# Side-chain swaps in a minibinder against the cysteine protease Prp

How do you cover a helical protein surface where greasy patches sit right beside charged and polar groups? A binder has to shield the hydrocarbon from water while leaving the polar atoms with partners. That was the problem posed by Prp, the ribosomal-processing cysteine protease of Clostridium symbiosum. Every structure and effect described here came from prediction, and no binding was measured.

Target sequence: MTKVIIKTDPGRYDITITGHAEKINEEEGNILCAAVSTLAQTLLQMVREMEDENRLKHSEKLSDGRVRVICTYQPQDRYIEGIFRTIEIGFLLLQNGYKKNISVVGENKIGC

Starting binder: HLSPREERLRALVEQAALQLLTLARRKKGGEGKIDRKLFREFVKEASKVVGPDFEESFKELEEEVFNS

A model of the two together, with the target as the first chain:
């Protein structure tokens, strides 16, 4: 099962992607895994490039079956938030169609 | 004209959209596994990042996949 955990605060984005999605037919499972990998790679490419442009700071940890990315950026940066929202919708699309294979858990820390 | 960075981002987002549409073509029992409204939101949000022509470039393909 692929598990996606997203935690957001103003100016902070924390995402963890773990596991493998296997219990569907081989062809459909390969396409699903490709979609997950592409979304993860899009996220990684974007945060690396935005940091190169000094628009955010991030840390990343990549290991077998695990991607962790934590970003800090200027709150209300519509471009950066647009990237995160696009990736989030992508994972929600996959969860909606493949609930047994992908779980997306969102957590907002509504600040005091 | 897009910068090399914008071209790379657009290519990755385009690949993701095509993979989502490939999954959408695999209808089961007359119901697709990919929600059309959510796919439109994905493309709409992506267009804000990679350029407004992105949404237009997927319009015909979305109709082909979801109206069949």

The 68-residue binder met the target with two helices and their connecting loop. Each step made one or two swaps in the parent sequence, meaning the best design up to that point, and was judged against it.

## Step 1: R5M/R8L

In the binder's first helix, R5 lay against target E49, M50 and E53, with a salt bridge to E53 and a hydrogen bond to Y79. Binder R8 paired with target E49.

Predicted affinity was far lower, and no reliable binding mode emerged. Removing both positive charges probably left this acidic patch without partners.

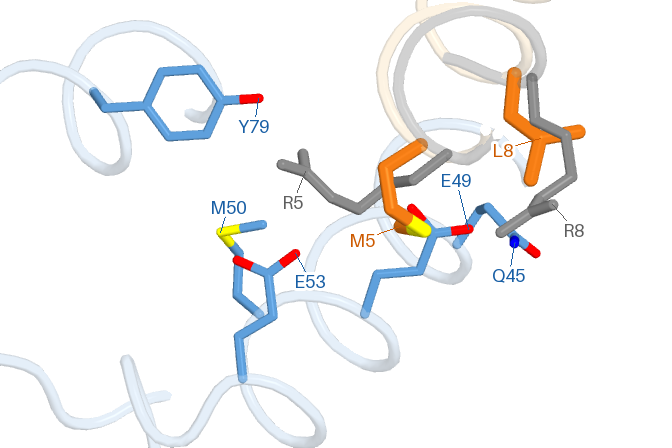
R5M/R8L laid onto the parent pose near target E49, M50, E53 and Y79, with old side chains gray, new ones orange and target residues blue. The close-ups each come from a single predicted structure, whose polar contacts are dashed; the discussion ignores those that don't recur across predictions.

## Step 2: L12T/V49S

Binder L12 rested on target T42 and Q45, while V49, in the second helix, touched target Y79, G82 and I83.

The pair was predicted to be strongly deleterious, leaving the pose uncertain. Smaller, more polar side chains may have buried too little surface, though the two effects could not be separated.

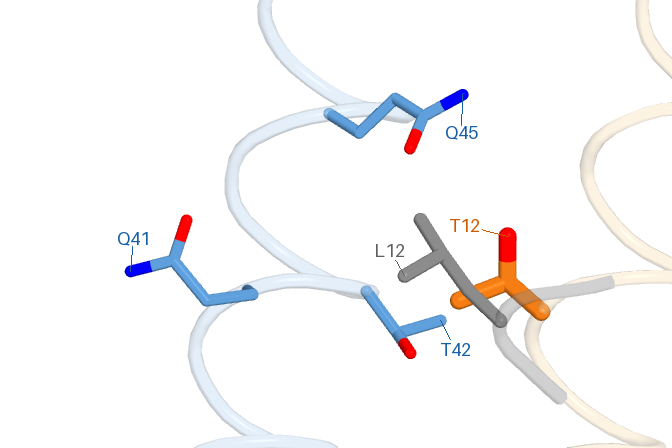
L12T beside target Q41, T42 and Q45.

## Step 3: R8N

This swap changed only binder R8, the salt-bridge partner of target E49.

Predicted affinity was lower. N8 merely grazed target Q45, and binder R5 lost its contacts with target M50 and Y79 and its packing against E53. Short, neutral asparagine apparently could not replace the bridge, and its neighbor suffered too.

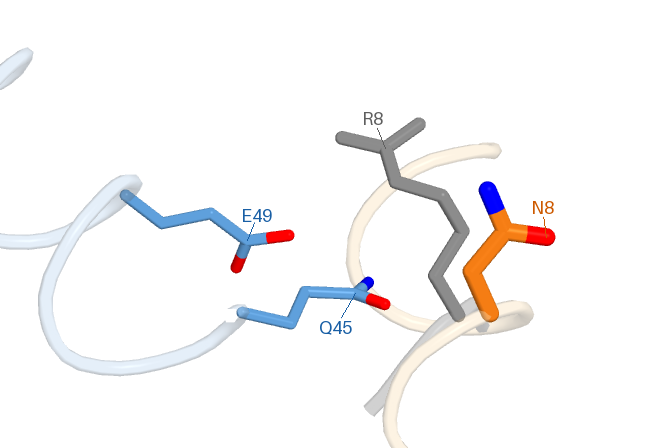
R8N near target Q45 and E49.

## Step 4: Q19A/E45L

Binder Q19 touched target A34 and A35 and hydrogen-bonded to T38. Binder E45 lay along target R85 and I89, with a salt bridge to R85 and a backbone hydrogen bond to T86.

A large drop in affinity was predicted, with no dependable pose. Lost bulk at 19 or lost charge at 45 could have been responsible.

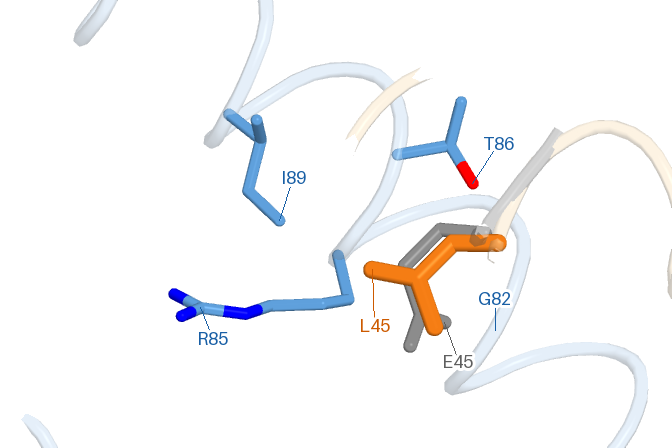
E45L among target G82, R85, T86 and I89.

## Step 5: L38I/V49F

Binder L38 leaned on target L93 and N96, and V49 sat over target Y79, G82 and I83.

These swaps were predicted to be highly deleterious, and the binder could not be placed with confidence. Phenylalanine may have crowded the target helix, or isoleucine's branch near the backbone may have fitted poorly.

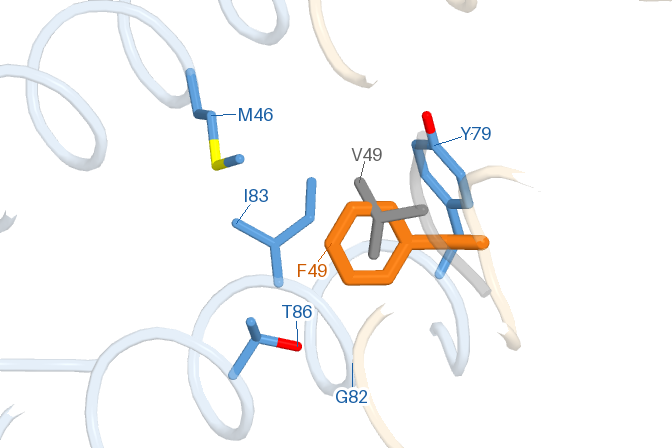
V49F near target M46, Y79, G82, I83 and T86.

## Step 6: K33M/A46H

In the binder loop, K33 touched target G97 and Y98 and made a backbone-to-backbone hydrogen bond with G97. Binder A46 had a backbone hydrogen bond to target T86.

Predicted affinity fell steeply, and the arrangement of the complex became uncertain. Histidine might have lacked room, but losing the lysine could have mattered just as much.

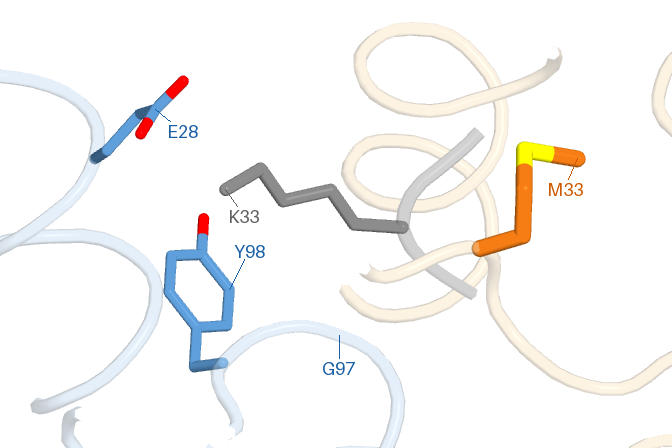
K33M near target E28, G97 and Y98.

## Step 7: K33L

Binder K33, which lay against target G97 and Y98, was now changed alone.

The swap was predicted to be very deleterious. L33 kept the backbone hydrogen bond but lost the packing. Elsewhere, binder Q19 lost target A34 and its hydrogen bond to T38, and binder R26 stopped packing against target E28, although binder L38 gained target L92. Lysine's reach or charge may have helped seat this end of the binder.

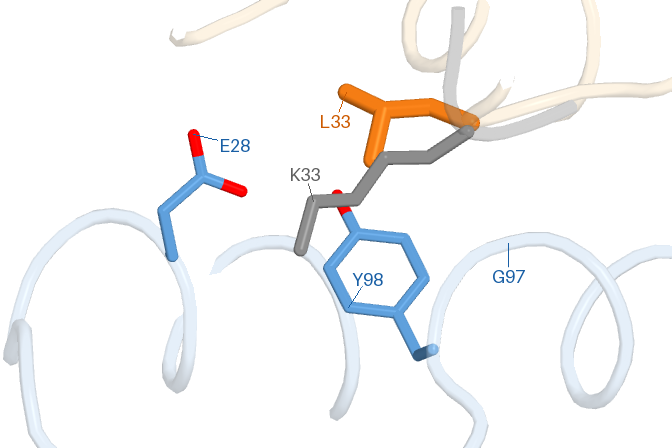
K33L beside target E28, G97 and Y98.

## Step 8: L38N

Asparagine replaced binder L38, which contacted target L93 and N96.

Predicted affinity was much lower, without a trustworthy pose. A polar amide was presumably poor cover for the target's leucine.

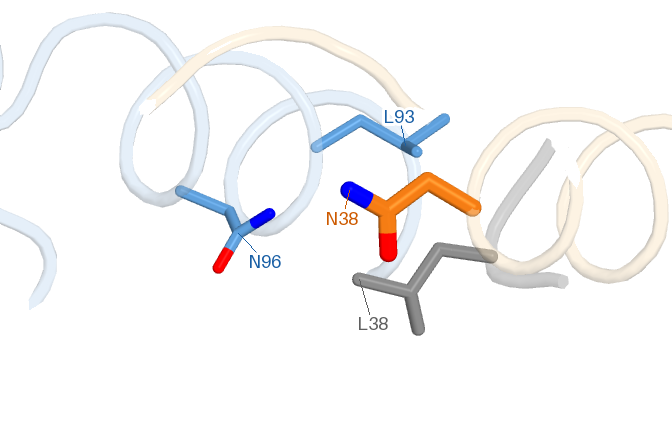
L38N laid onto the parent pose, with target L93 and N96.

## Step 9: R8K

This swap kept the positive charge with which binder R8 engaged target E49.

It was predicted to be strongly deleterious. K8 only brushed target Q45, and the hydrogen bonds from binder R5 to target Y79 and from binder E45 to target T86 disappeared. Charge alone seemed insufficient, suggesting that arginine's longer reach and broad guanidinium group mattered.

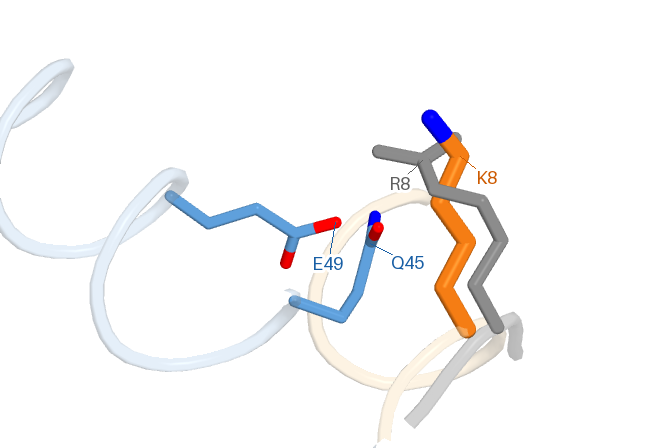
R8K near target Q45 and E49.

## Step 10: Q15L/L38I

Binder Q15 both touched and hydrogen-bonded to target T38, while binder L38 met target L93 and N96.

The predicted affinity was far below the parent's, and no clear pose remained. Leucine at 15 could not make the hydrogen bond. L38I was shared with step 5, which made it a suspect, but it was never tested alone.

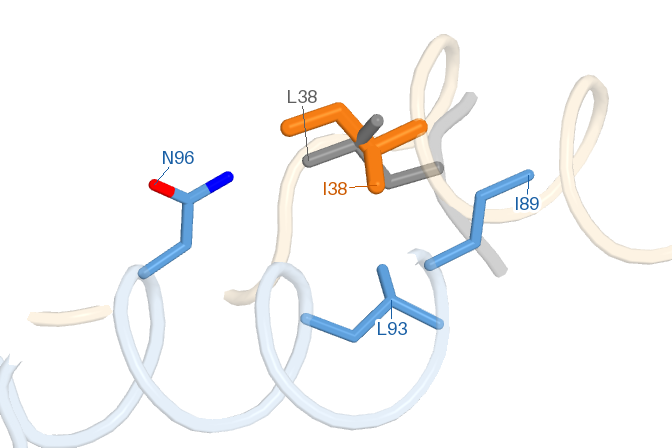
L38I with target I89, L93 and N96.

## Step 11: R5T

Binder R5 spanned target E49, M50, E53 and Y79 before this swap.

Threonine was predicted to be severely deleterious, with the binding mode left unresolved. It probably lacked both the length to cover M50 and the charge to pair with E53.

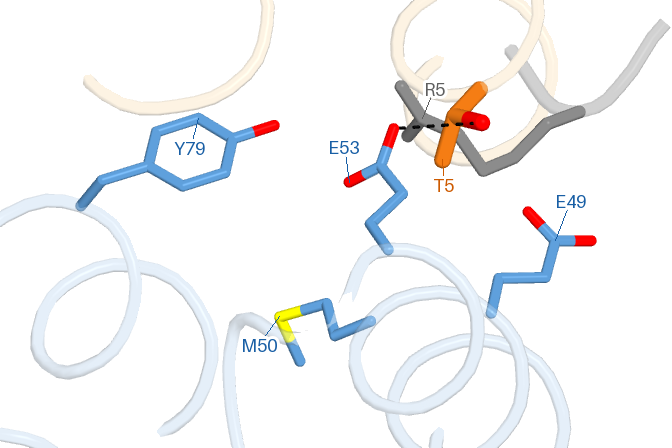
R5T facing target E49, M50, E53 and Y79.

## Step 12: L38R

Here a long, charged side chain replaced binder L38 over target L93 and N96.

Predicted affinity dropped sharply, and no convincing pose was found. Taken with the asparagine and isoleucine variants, this suggested a preference for leucine's nonpolar character and possibly its shape.

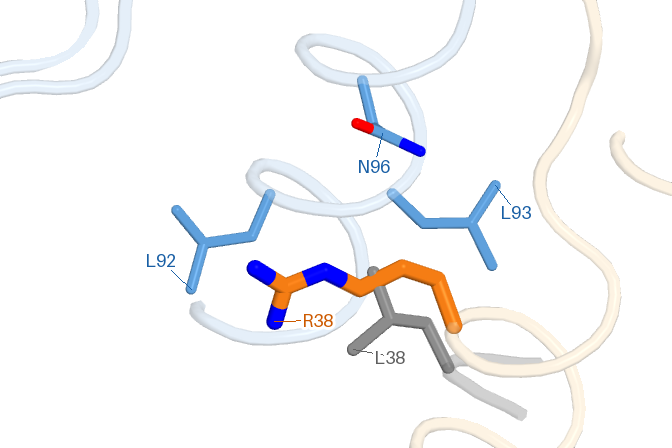
L38R beside target L92, L93 and N96.

## Step 13: F42I

Binder F42, in the second helix, covered target L39, T86, I89 and G90.

The swap was predicted to be highly deleterious, leaving the binder's position in doubt. Glycine has no side chain, so G90 likely left a hollow that a flat ring filled better than isoleucine could.

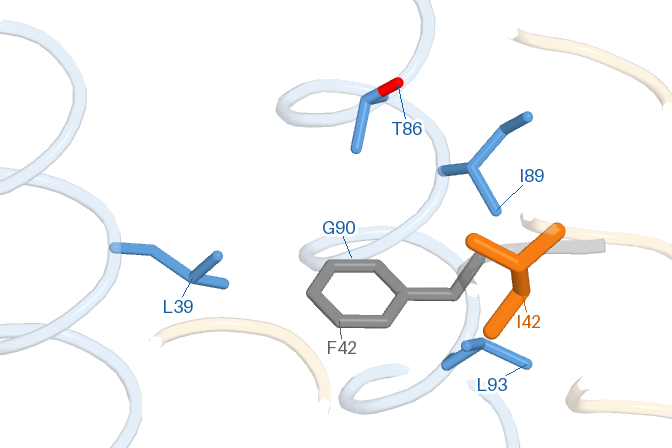
F42I among target L39, T86, I89, G90 and L93.

## Step 14: F39W/A46I

Binder F39 touched target L93, and the backbone of binder A46 hydrogen-bonded to target T86.

Much lower affinity was predicted, with no reliable pose. Both swaps added bulk, and either could have pushed the helices apart.

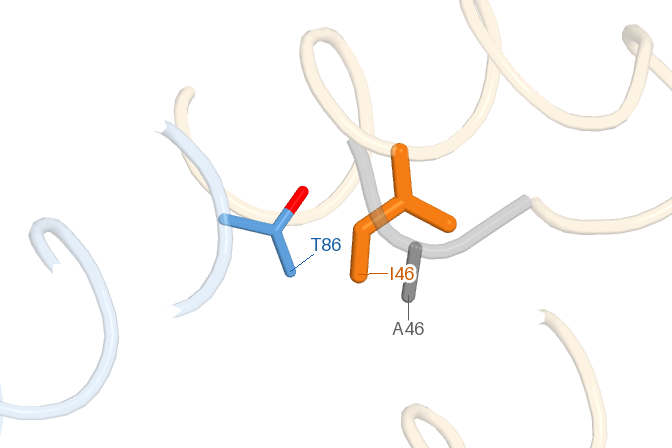
A46I next to target T86.

## Step 15: H1Q/Q19I

Binder H1 had no lasting contact with the target. Binder Q19 lay on target A34 and A35 and hydrogen-bonded to T38.

The pair was predicted to be beneficial and became the new parent sequence. Q1 still made no consistent contact, while I19 gave up the hydrogen bond and nestled against target A34, A35 and T38. A nonpolar side chain plausibly suited their methyl groups, although neither swap was tested separately.

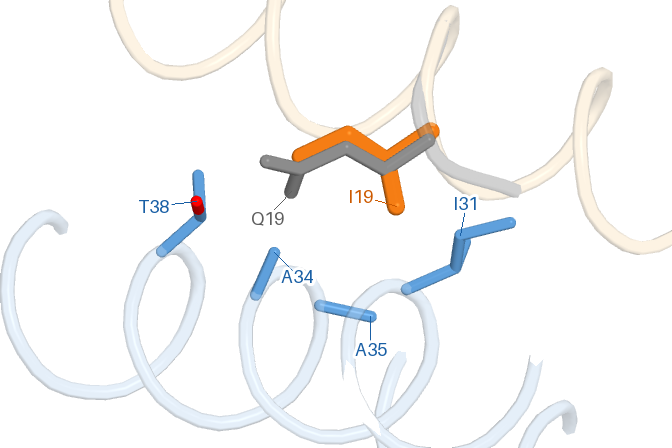
Q19I against target I31, A34, A35 and T38.

## Step 16: R26Y

In the parent sequence, now carrying H1Q/Q19I, binder loop residue R26 formed salt bridges with target E27 and E28 and lay against E28.

Predicted affinity was higher, and the swap was kept. Y26 hydrogen-bonded to target E27 and rested on E28 and I31. The ring probably added nonpolar cover while its hydroxyl retained a polar link, outweighing the exposed salt bridges.

Farther away, binder R5 gained packing on target Y79 but neared the like-charged R55, and binder R8 settled against target E49. Binder K33 and E45 lost packing on target G97 and T86, respectively.

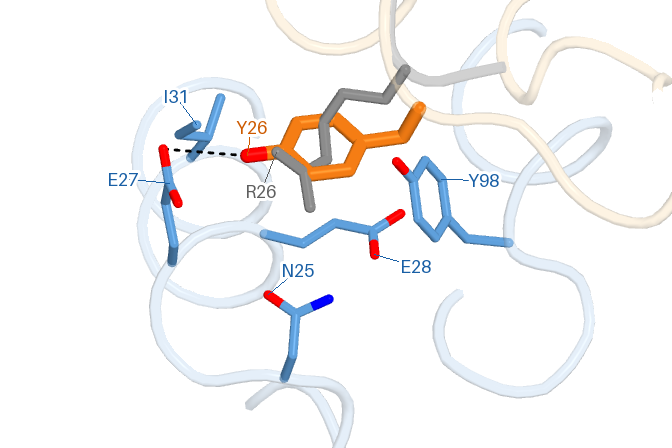
R26Y with target N25, E27, E28, I31 and Y98.

## The resulting design

The best design carried H1Q/Q19I/R26Y. It had a confidently modelled interface and a far higher predicted affinity than the start.

Final binder: QLSPREERLRALVEQAALILLTLARYKKGGEGKIDRKLFREFVKEASKVVGPDFEESFKELEEEVFNS

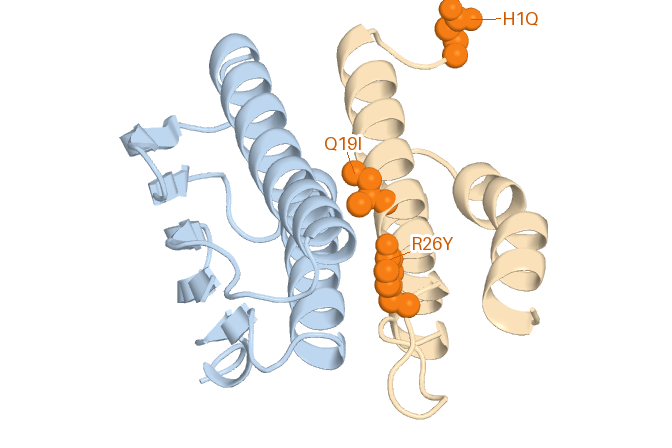
The whole final complex, with the target pale blue, the binder pale orange and the side chains that differ from the start as orange spheres.

## What Prp wanted from a binder

The predictions favored arginine at binder positions 5 and 8, facing target E53 and E49. They also favored F42 over target G90, L38 on target L93, and K33 in the loop, which ended up paired with target E28. Single swaps supported each of these choices.

Around target I31, A34 and A35, the predictions favored more nonpolar cover: tyrosine at binder 26 and, with the caveat of a paired swap, isoleucine at 19.

Binder L12, Q15, F39, E45, A46 and V49 were changed only in pairs, so the case for keeping them was weaker. Binder L9, L20, T22, L23 and I34 also lined the interface but went untested.

The changes to avoid, according to these predictions, were removing the arginines at binder 5 and 8, putting polar groups at 38, losing the ring at 42 or the lysine at 33, and possibly adding bulk at 39, 46 or 49. Even similar-looking replacements, such as R8K and F42I, carried large predicted costs.